User: The target is a bacterial response regulatory domain-containing protein.

Target sequence: MNMASVLIADDDSGFLVSLSIALRREGYEVWAAENSEEALNLLDAHSFDFMMIDIRLGPLLGVELAEWALLRKPQLPVIFMSAYPYGELEGRMRRVTPLPVLEKPFDVGQVNTVMTNPVESRH

Starting nanobody, numbered sequentially along the chain: QVQLQESGGGLVQAGGSLRLSCAASGTTLRILLSGWYRQAPGKERELVAGINSDGSTIYADSVKGRFTISRDNAKNTVYLQMNSLKPEDTAVYYCAVVMRSAVNPGRFDRYWGQGTQVTVSS

A model of the two together, with the target as the first chain:
Amino acid sequence: MNMASVLIADDDSGFLVSLSIALRREGYEVWAAENSEEALNLLDAHSFDFMMIDIRLGPLLGVELAEWALLRKPQLPVIFMSAYPYGELEGRMRRVTPLPVLEKPFDVGQVNTVMTNPVESRH
Amino acid sequence: QVQLQESGGGLVQAGGSLRLSCAASGTTLRILLSGWYRQAPGKERELVAGINSDGSTIYADSVKGRFTISRDNAKNTVYLQMNSLKPEDTAVYYCAVVMRSAVNPGRFDRYWGQGTQVTVSS
């Protein structure tokens, strides 16, 4: 697998560390942000192959972070992560990404599957 | 296809104001996001302000409190009101819009204007 770079944004520091380790073992170059401000700063400073965003990320909602990421990089694939039902946010998420939501806990193999066919394959 | 027409740039003294406009035209406009970028000589293009479909806004720290982004949906026009201008604001300002692709649903395209020069004299 080519080394792809990913920005992960989640305010759960323990999950962020665990996910970073798992993705690095799979060969990803991983950058982590604990809040939306850090994520936007990293987006301004670096290029990434995709982004993973927790839906309940503060101080912006994860959907708002995704919108500002699209303004910077409209081709950037965005994958939402969630531990909880996201009903009222579903419409807003669909406006910014066709990719499936990864429901926590998820296995890193699901990330590989999504990223093998991020835009051209839908199930 | 979308076309973006910027206007409102020019030369202004420090402390002055300018209002930039960006009118979008095309057959079917489904604008998701609009923004203003700027590029000073020798620097990379940077986001100055953005506005989403819900009206939420974001600003670069260097312009907070001085610049205001707004839009008129009836005219498909986005504005940047620039107050308390400083020589450091001198740059080419570019309008950008992000739209869902009509051809490839699920994809997005960003369109740029040609830019308008803002020069702030000391």
């Amino acid at each position: 697998m080519n080394m792809a770079s990913v920005l992960i944004a989640d305010d759960d520091s323990g999950f962020l560390v665990s996910l970073s380790i798992a993705l690095r073992r799979e060969g990803y170059e991983v950058w982590a942000a604990e809040n939306s401000e850090e994520a936007l700063n990293l987006l301004d400073a670096h290029s990434f192959d995709f982004m993973m965003i927790d839906i309940r990320l503060g101080p912006l909602l994860g959907v708002e972070l995704a919108e500002w990421a699209l303004l910077r990089k409209p081709q950037l694939p965005v994958i939402f992560m969630s531990a909880y039902p996201y009903g009222e946010l579903e419409g807003r998420m669909r406006r910014v990404t066709p990719l499936p939501v990864l429901e926590k806990p998820f296995d890193v193999g699901q990330v590989n599957t999504v990223m093998t066919n991020p835009v051209e394959s839908r199930h | 296809q979308v076309q973006l027409q910027e206007s409102g740039g020019g030369l202004v003294q420090a402390g002055g104001s300018l209002r930039l406009s960006c009118a979008a035209s095309g057959t079917t406009l489904r604008i998701l996001l609009s923004g203003w970028y700027r590029q000073a000589p020798g620097k990379e293009r940077e986001l100055v302000a953005g506005i989403n479909s819900d009206g939420s806004t974001i600003y670069a720290d260097s312009v907070k409190g001085r610049f205001t982004i707004s839009r008129d949906n009836a005219k498909n026009t986005v504005y940047l009101q620039m107050n308390s201008l400083k020589p450091e604001d001198t740059a080419v300002y570019y309008c950008a819009v992000v739209m869902r692709s009509a051809v490839n649903p699920g994809r997005f395209d960003r369109y740029w204007g040609q830019g308008t020069q803002v020069t702030v004299s000391s």

Reply: All structures and binding effects discussed here are inferred by computation, not observed in experiments.

User: What happens with methionine in place of Gly50 and tyrosine in place of Phe108?

Reply: Predicted binding is far weaker than for the starting design. Gly50 in CDR2 only grazes the target's Trp68 and Leu71, while Phe108 in CDR3 rests against its Leu70 and Val96. The variant has no reliable pose. Methionine may crowd a tight space, but neither substitution is isolated.

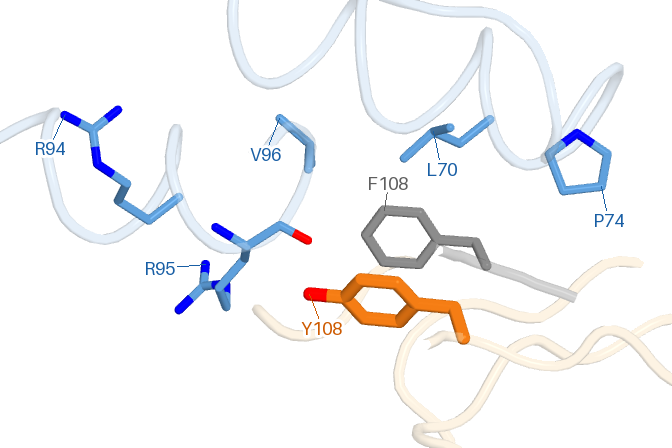
Tyrosine in place of Phe108, overlaid on the earlier pose near the target's Leu70 and Val96, with the old side chain gray, the new one orange and target residues blue. The close-ups each come from a single predicted structure, whose polar contacts are dashed; the text counts only contacts that most of the models share.

User: What about valine in place of Gly35 and methionine in place of Asn52?

Reply: This pair ranks far worse, with no dependable placement on the target. Gly35 in CDR1 lies close to the target's Leu71, and Asn52 in CDR2 hydrogen-bonds to its Glu67. Valine adds bulk and methionine cannot donate that bond, so either could be responsible.

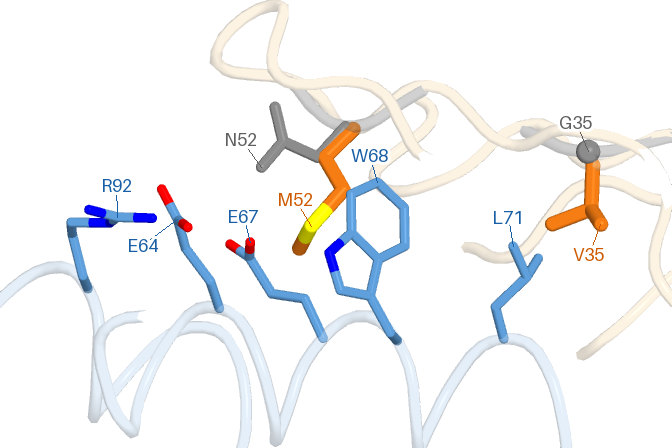
Valine in place of Gly35 and methionine in place of Asn52, overlaid on the earlier pose near the target's Glu67, Trp68 and Leu71.

User: And tyrosine in place of Arg100?

Reply: The predicted effect is strongly negative. Arg100 in CDR3 lies along the target's Arg95 and hydrogen-bonds to the backbone of its Arg94 and Arg95. Tyrosine keeps no lasting contact, probably because a rigid ring cannot mimic arginine's flexible reach and hydrogen-bonding tip.

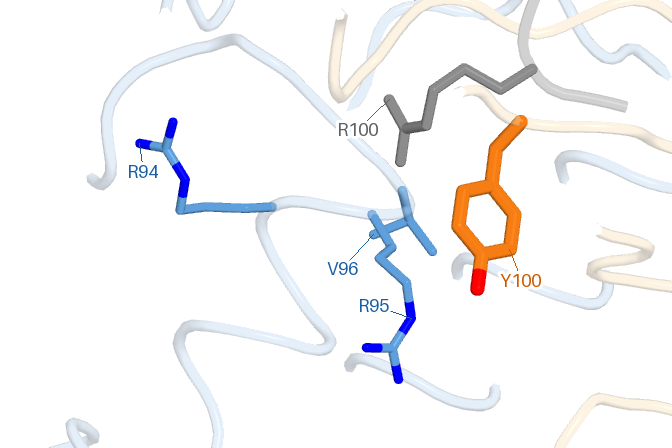
Tyrosine in place of Arg100, near the target's Arg94, Arg95 and Val96.

User: How does methionine in place of Phe108 fare?

Reply: It scores about level with the running best, still the starting design, and is not kept. Methionine trades contact with the target's Leu70 and Val96 for its Pro74 and retains a backbone hydrogen bond to its Gln75. The binder's Arg107 also gains a bond to Gln75, which may help offset the lost packing.

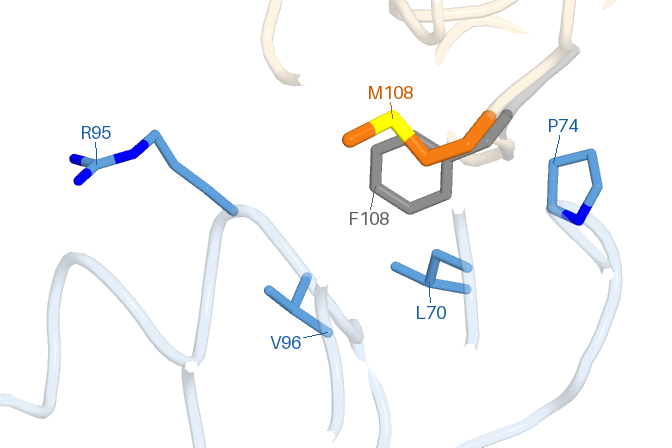
Methionine in place of Phe108, near the target's Leu70, Pro74 and Val96.

User: What does asparagine in place of Gly35 do?

Reply: It is expected to hurt badly. Glycine just brushes the target's Leu71, and with asparagine no convincing pose emerges. Together with the earlier valine variant, this suggests little room for a side chain there.

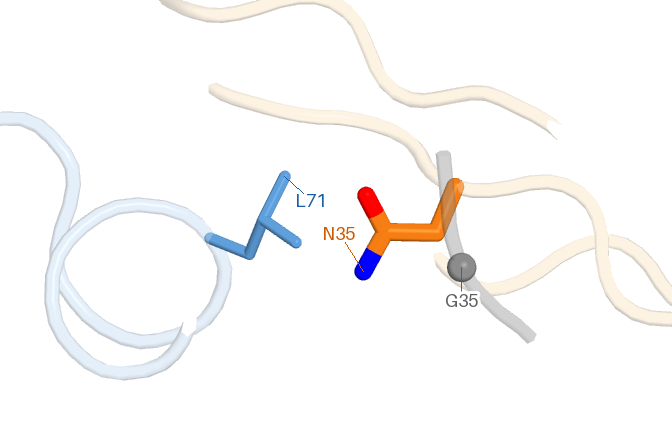
Asparagine in place of Gly35, near the target's Leu71.

User: What about phenylalanine in place of Val98?

Reply: Predicted binding is much weaker. Val98 in CDR3 touches the target's Leu71, and the ring reaches its Leu70 as well, but the pose moves. The binder's Asp54 loses a salt bridge to the target's Arg95, and hydrogen bonds from the binder's Arg100 and Phe108 break. The extra bulk seems to displace more than it gains.

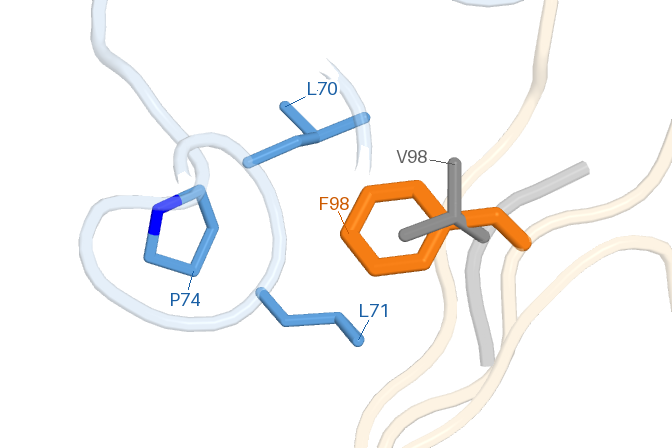
Phenylalanine in place of Val98, with the old binder overlaid on the new pose, near the target's Leu70 and Leu71.

User: And tyrosine in place of Ile58?

Reply: The predicted effect is positive, and this becomes the running best. Ile58 in CDR2 leans on the target's Trp68. Tyrosine keeps that contact, reaches the target's Leu40 and hydrogen-bonds to its Arg72. A ring with a polar tip plausibly suits this hydrophobic patch with a charged edge.

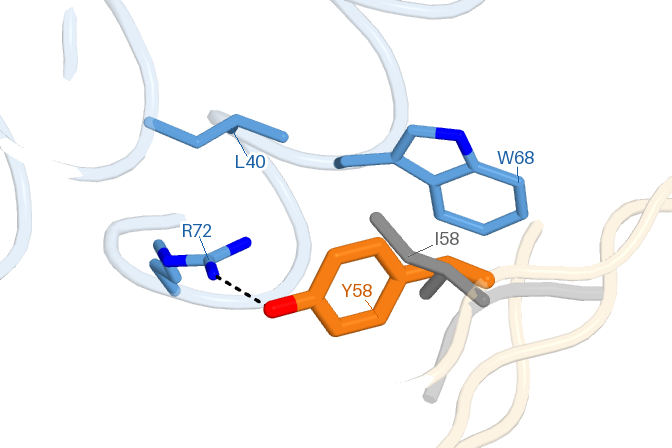
Tyrosine in place of Ile58, near the target's Leu40, Trp68 and Arg72.

User: What happens with asparagine in place of Leu33 and glycine in place of Ser53?

Reply: The variant scores far below the running best. Leu33 in CDR1 nestles against the target's Glu67, Leu70 and Leu71; asparagine bonds to the Glu67 backbone but gives up Leu70. Position 53 in CDR2 loses its faint contact with the target's Arg95, from which the binder's Leu32 and Asp54 also disengage. Lost hydrophobic packing or a looser loop could be the cause.

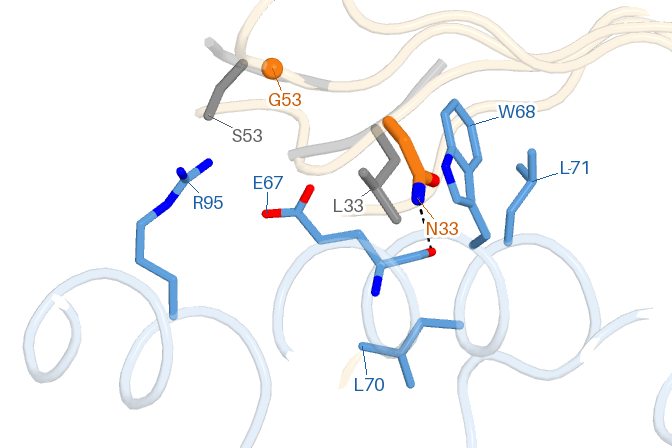
Asparagine in place of Leu33 and glycine in place of Ser53, near the target's Glu67, Leu70, Leu71 and Arg95.

User: How about valine in place of Gly35 with arginine in place of Ile51?

Reply: These are expected to hurt greatly, and no trustworthy pose results. The binder's Gly35 and Ile51 only skim the target's Leu71 and Trp68, respectively. Crowding at position 35 would fit the earlier trials, though arginine's share is unknown.

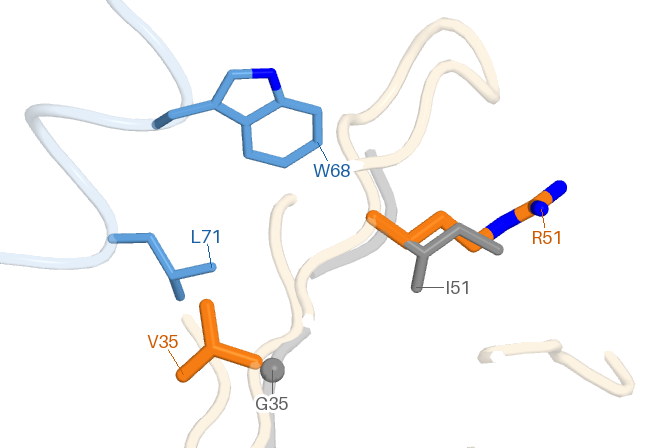
Valine in place of Gly35 and arginine in place of Ile51, overlaid on the earlier pose near the target's Trp68 and Leu71.

User: What does leucine in place of Arg110 do?

Reply: It ranks far worse. Arg110 in CDR3 hydrogen-bonds to the backbone of the target's Leu71 and Arg72, at the end of a helix, and lies against its Pro74. Leucine's side chain cannot donate hydrogen bonds, which may be why no settled pose is found.

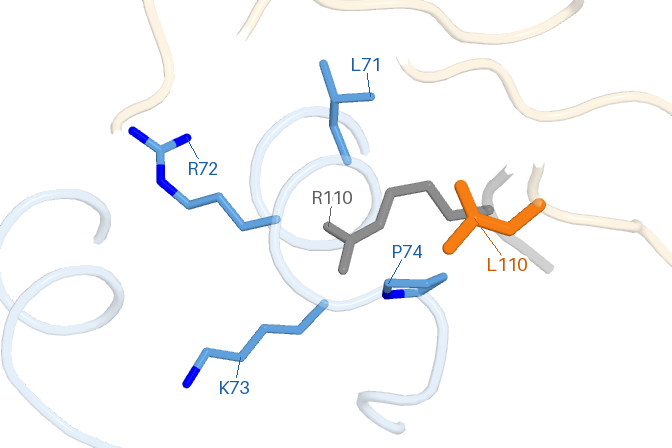
Leucine in place of Arg110, overlaid on the earlier pose near the target's Leu71, Arg72 and Pro74.

User: And valine in place of Arg110?

Reply: Again, predicted binding is far weaker and the placement uncertain. Both hydrophobic replacements lack arginine's reach and polar tip, suggesting that its bonds to the target's backbone anchor the binder.

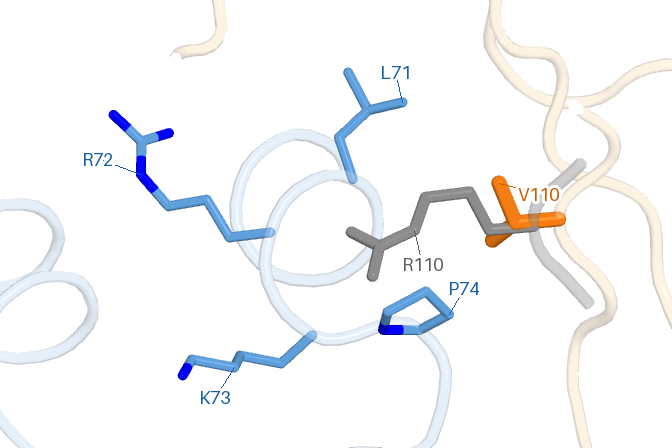
Valine in place of Arg110, near the target's Leu71, Arg72 and Pro74.

User: What about valine in place of Phe108?

Reply: The predicted effect is strongly negative. Valine keeps contact with the target's Pro74 and the backbone bond to its Gln75, but loses its Leu70 and Val96. Methionine gave up the same contacts without a clear cost, so that loss alone does not explain the result.

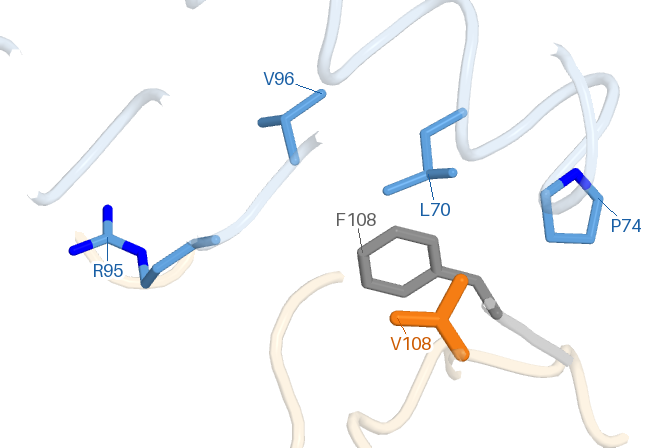
Valine in place of Phe108, near the target's Leu70, Pro74 and Val96.

User: How does lysine in place of Leu32 fare?

Reply: It scores far below the running best. Leu32 in CDR1 rests on the target's Arg95, whereas lysine forms a salt bridge with its Asp44, close to the like charge of its Arg72. The binder's Leu33 meanwhile exchanges the target's Leu70 and Leu71 for its Trp68. The new ion pair apparently cannot repay the disturbed packing.

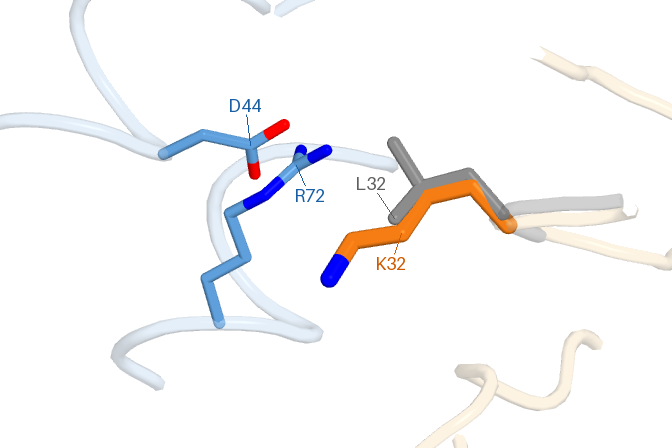
Lysine in place of Leu32, with the old binder overlaid on the new pose, near the target's Asp44 and Arg72.

User: What happens with tyrosine in place of Arg107 and asparagine in place of Phe108?

Reply: Predicted binding is stronger, and both join Tyr58 in the running best. Arg107 in CDR3 hardly meets the target, while tyrosine settles against its Gln75 and Pro98. Asn108 gives up the ring's packing, keeps the backbone bond to the target's Gln75 and adds a hydrogen bond to its Arg95 backbone. The binder's Asn104 also bonds to Gln75, although its Asp54 loses the salt bridge to Arg95. New packing and hydrogen bonds may both contribute, but neither substitution can be credited alone.

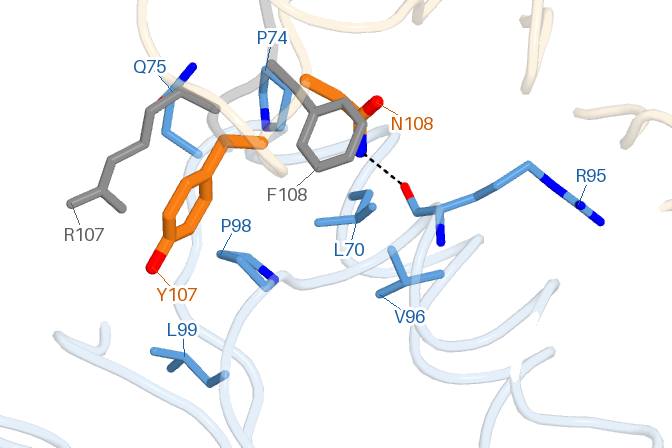
Tyrosine in place of Arg107 and asparagine in place of Phe108, near the target's Gln75, Arg95 and Pro98.

User: And tyrosine in place of Asp54?

Reply: This ranks better and is carried forward as the running best. Asp54 in CDR2 forms a salt bridge with the target's Arg92, and tyrosine lies against that arginine instead, while the binder's Val98 eases away from the target's Leu71. Aromatic rings pair well with arginine, and removing a negative charge near the target's Glu67 may also help.

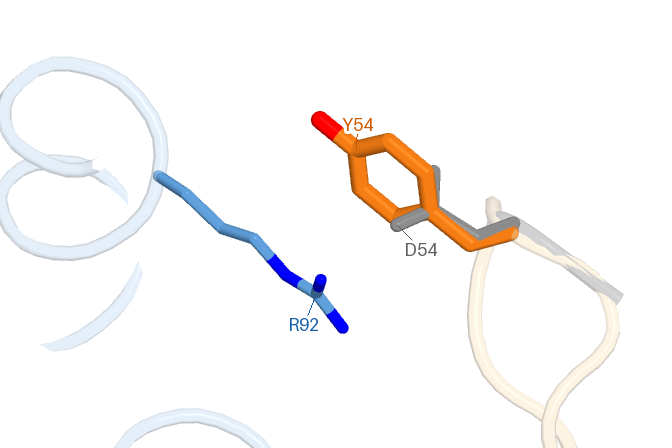
Tyrosine in place of Asp54, near the target's Arg92.

User: What does isoleucine in place of Val98 do?

Reply: The predicted effect is neutral, so valine stays. Valine now only grazes the target's Leu70 and Leu71, and isoleucine restores contact with Leu71. One extra carbon seems tolerable where phenylalanine's ring was not.

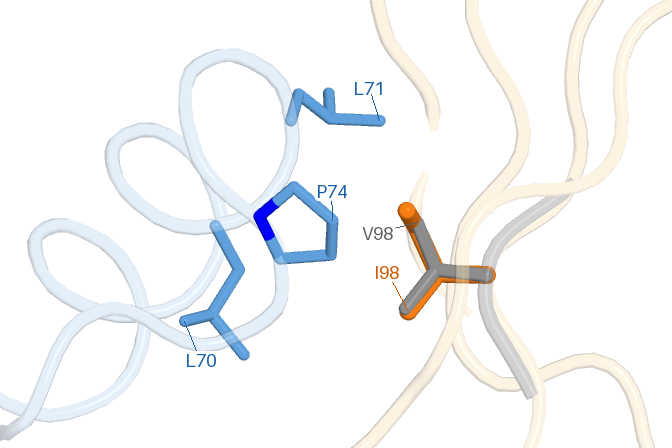
Isoleucine in place of Val98, near the target's Leu70 and Leu71.

User: Which design is best overall?

Reply: The one carrying Tyr54, Tyr58, Tyr107 and Asn108 ranks far better than the start, with a confidently predicted interface.

Its sequence: QVQLQESGGGLVQAGGSLRLSCAASGTTLRILLSGWYRQAPGKERELVAGINSYGSTYYADSVKGRFTISRDNAKNTVYLQMNSLKPEDTAVYYCAVVMRSAVNPGYNDRYWGQGTQVTVSS

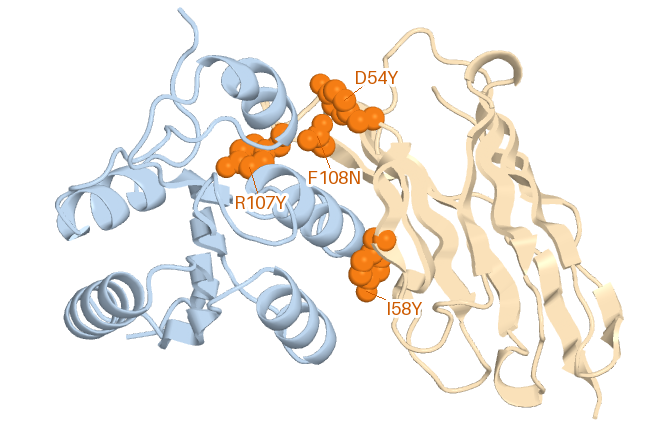
The whole final complex, with the target pale blue, the binder pale orange and side chains that differ from the start as orange spheres.

User: What does this target want from a binder?

Reply: The predictions favor close packing along the target's helix from Glu67 to Arg72, supplied by the binder's Leu33 and framework residues Tyr37 and Leu47, with Asn52 hydrogen-bonding to Glu67. They favor arginine at binder position 110 to engage the end of that helix, and Leu32 and Arg100 against the target's Arg95.

Around this core, they favor tyrosine at binder position 58 for the target's Leu40, Trp68 and Arg72, tyrosine at 54 for its Arg92, and Tyr107 with Asn108 for its Gln75, Arg95 and Pro98.

On the binder, they favor keeping glycine at 35 and valine or isoleucine at 98, and avoiding lysine at 32, bulky rings at 98 or 100, valine at 108 and hydrophobic replacements at 110.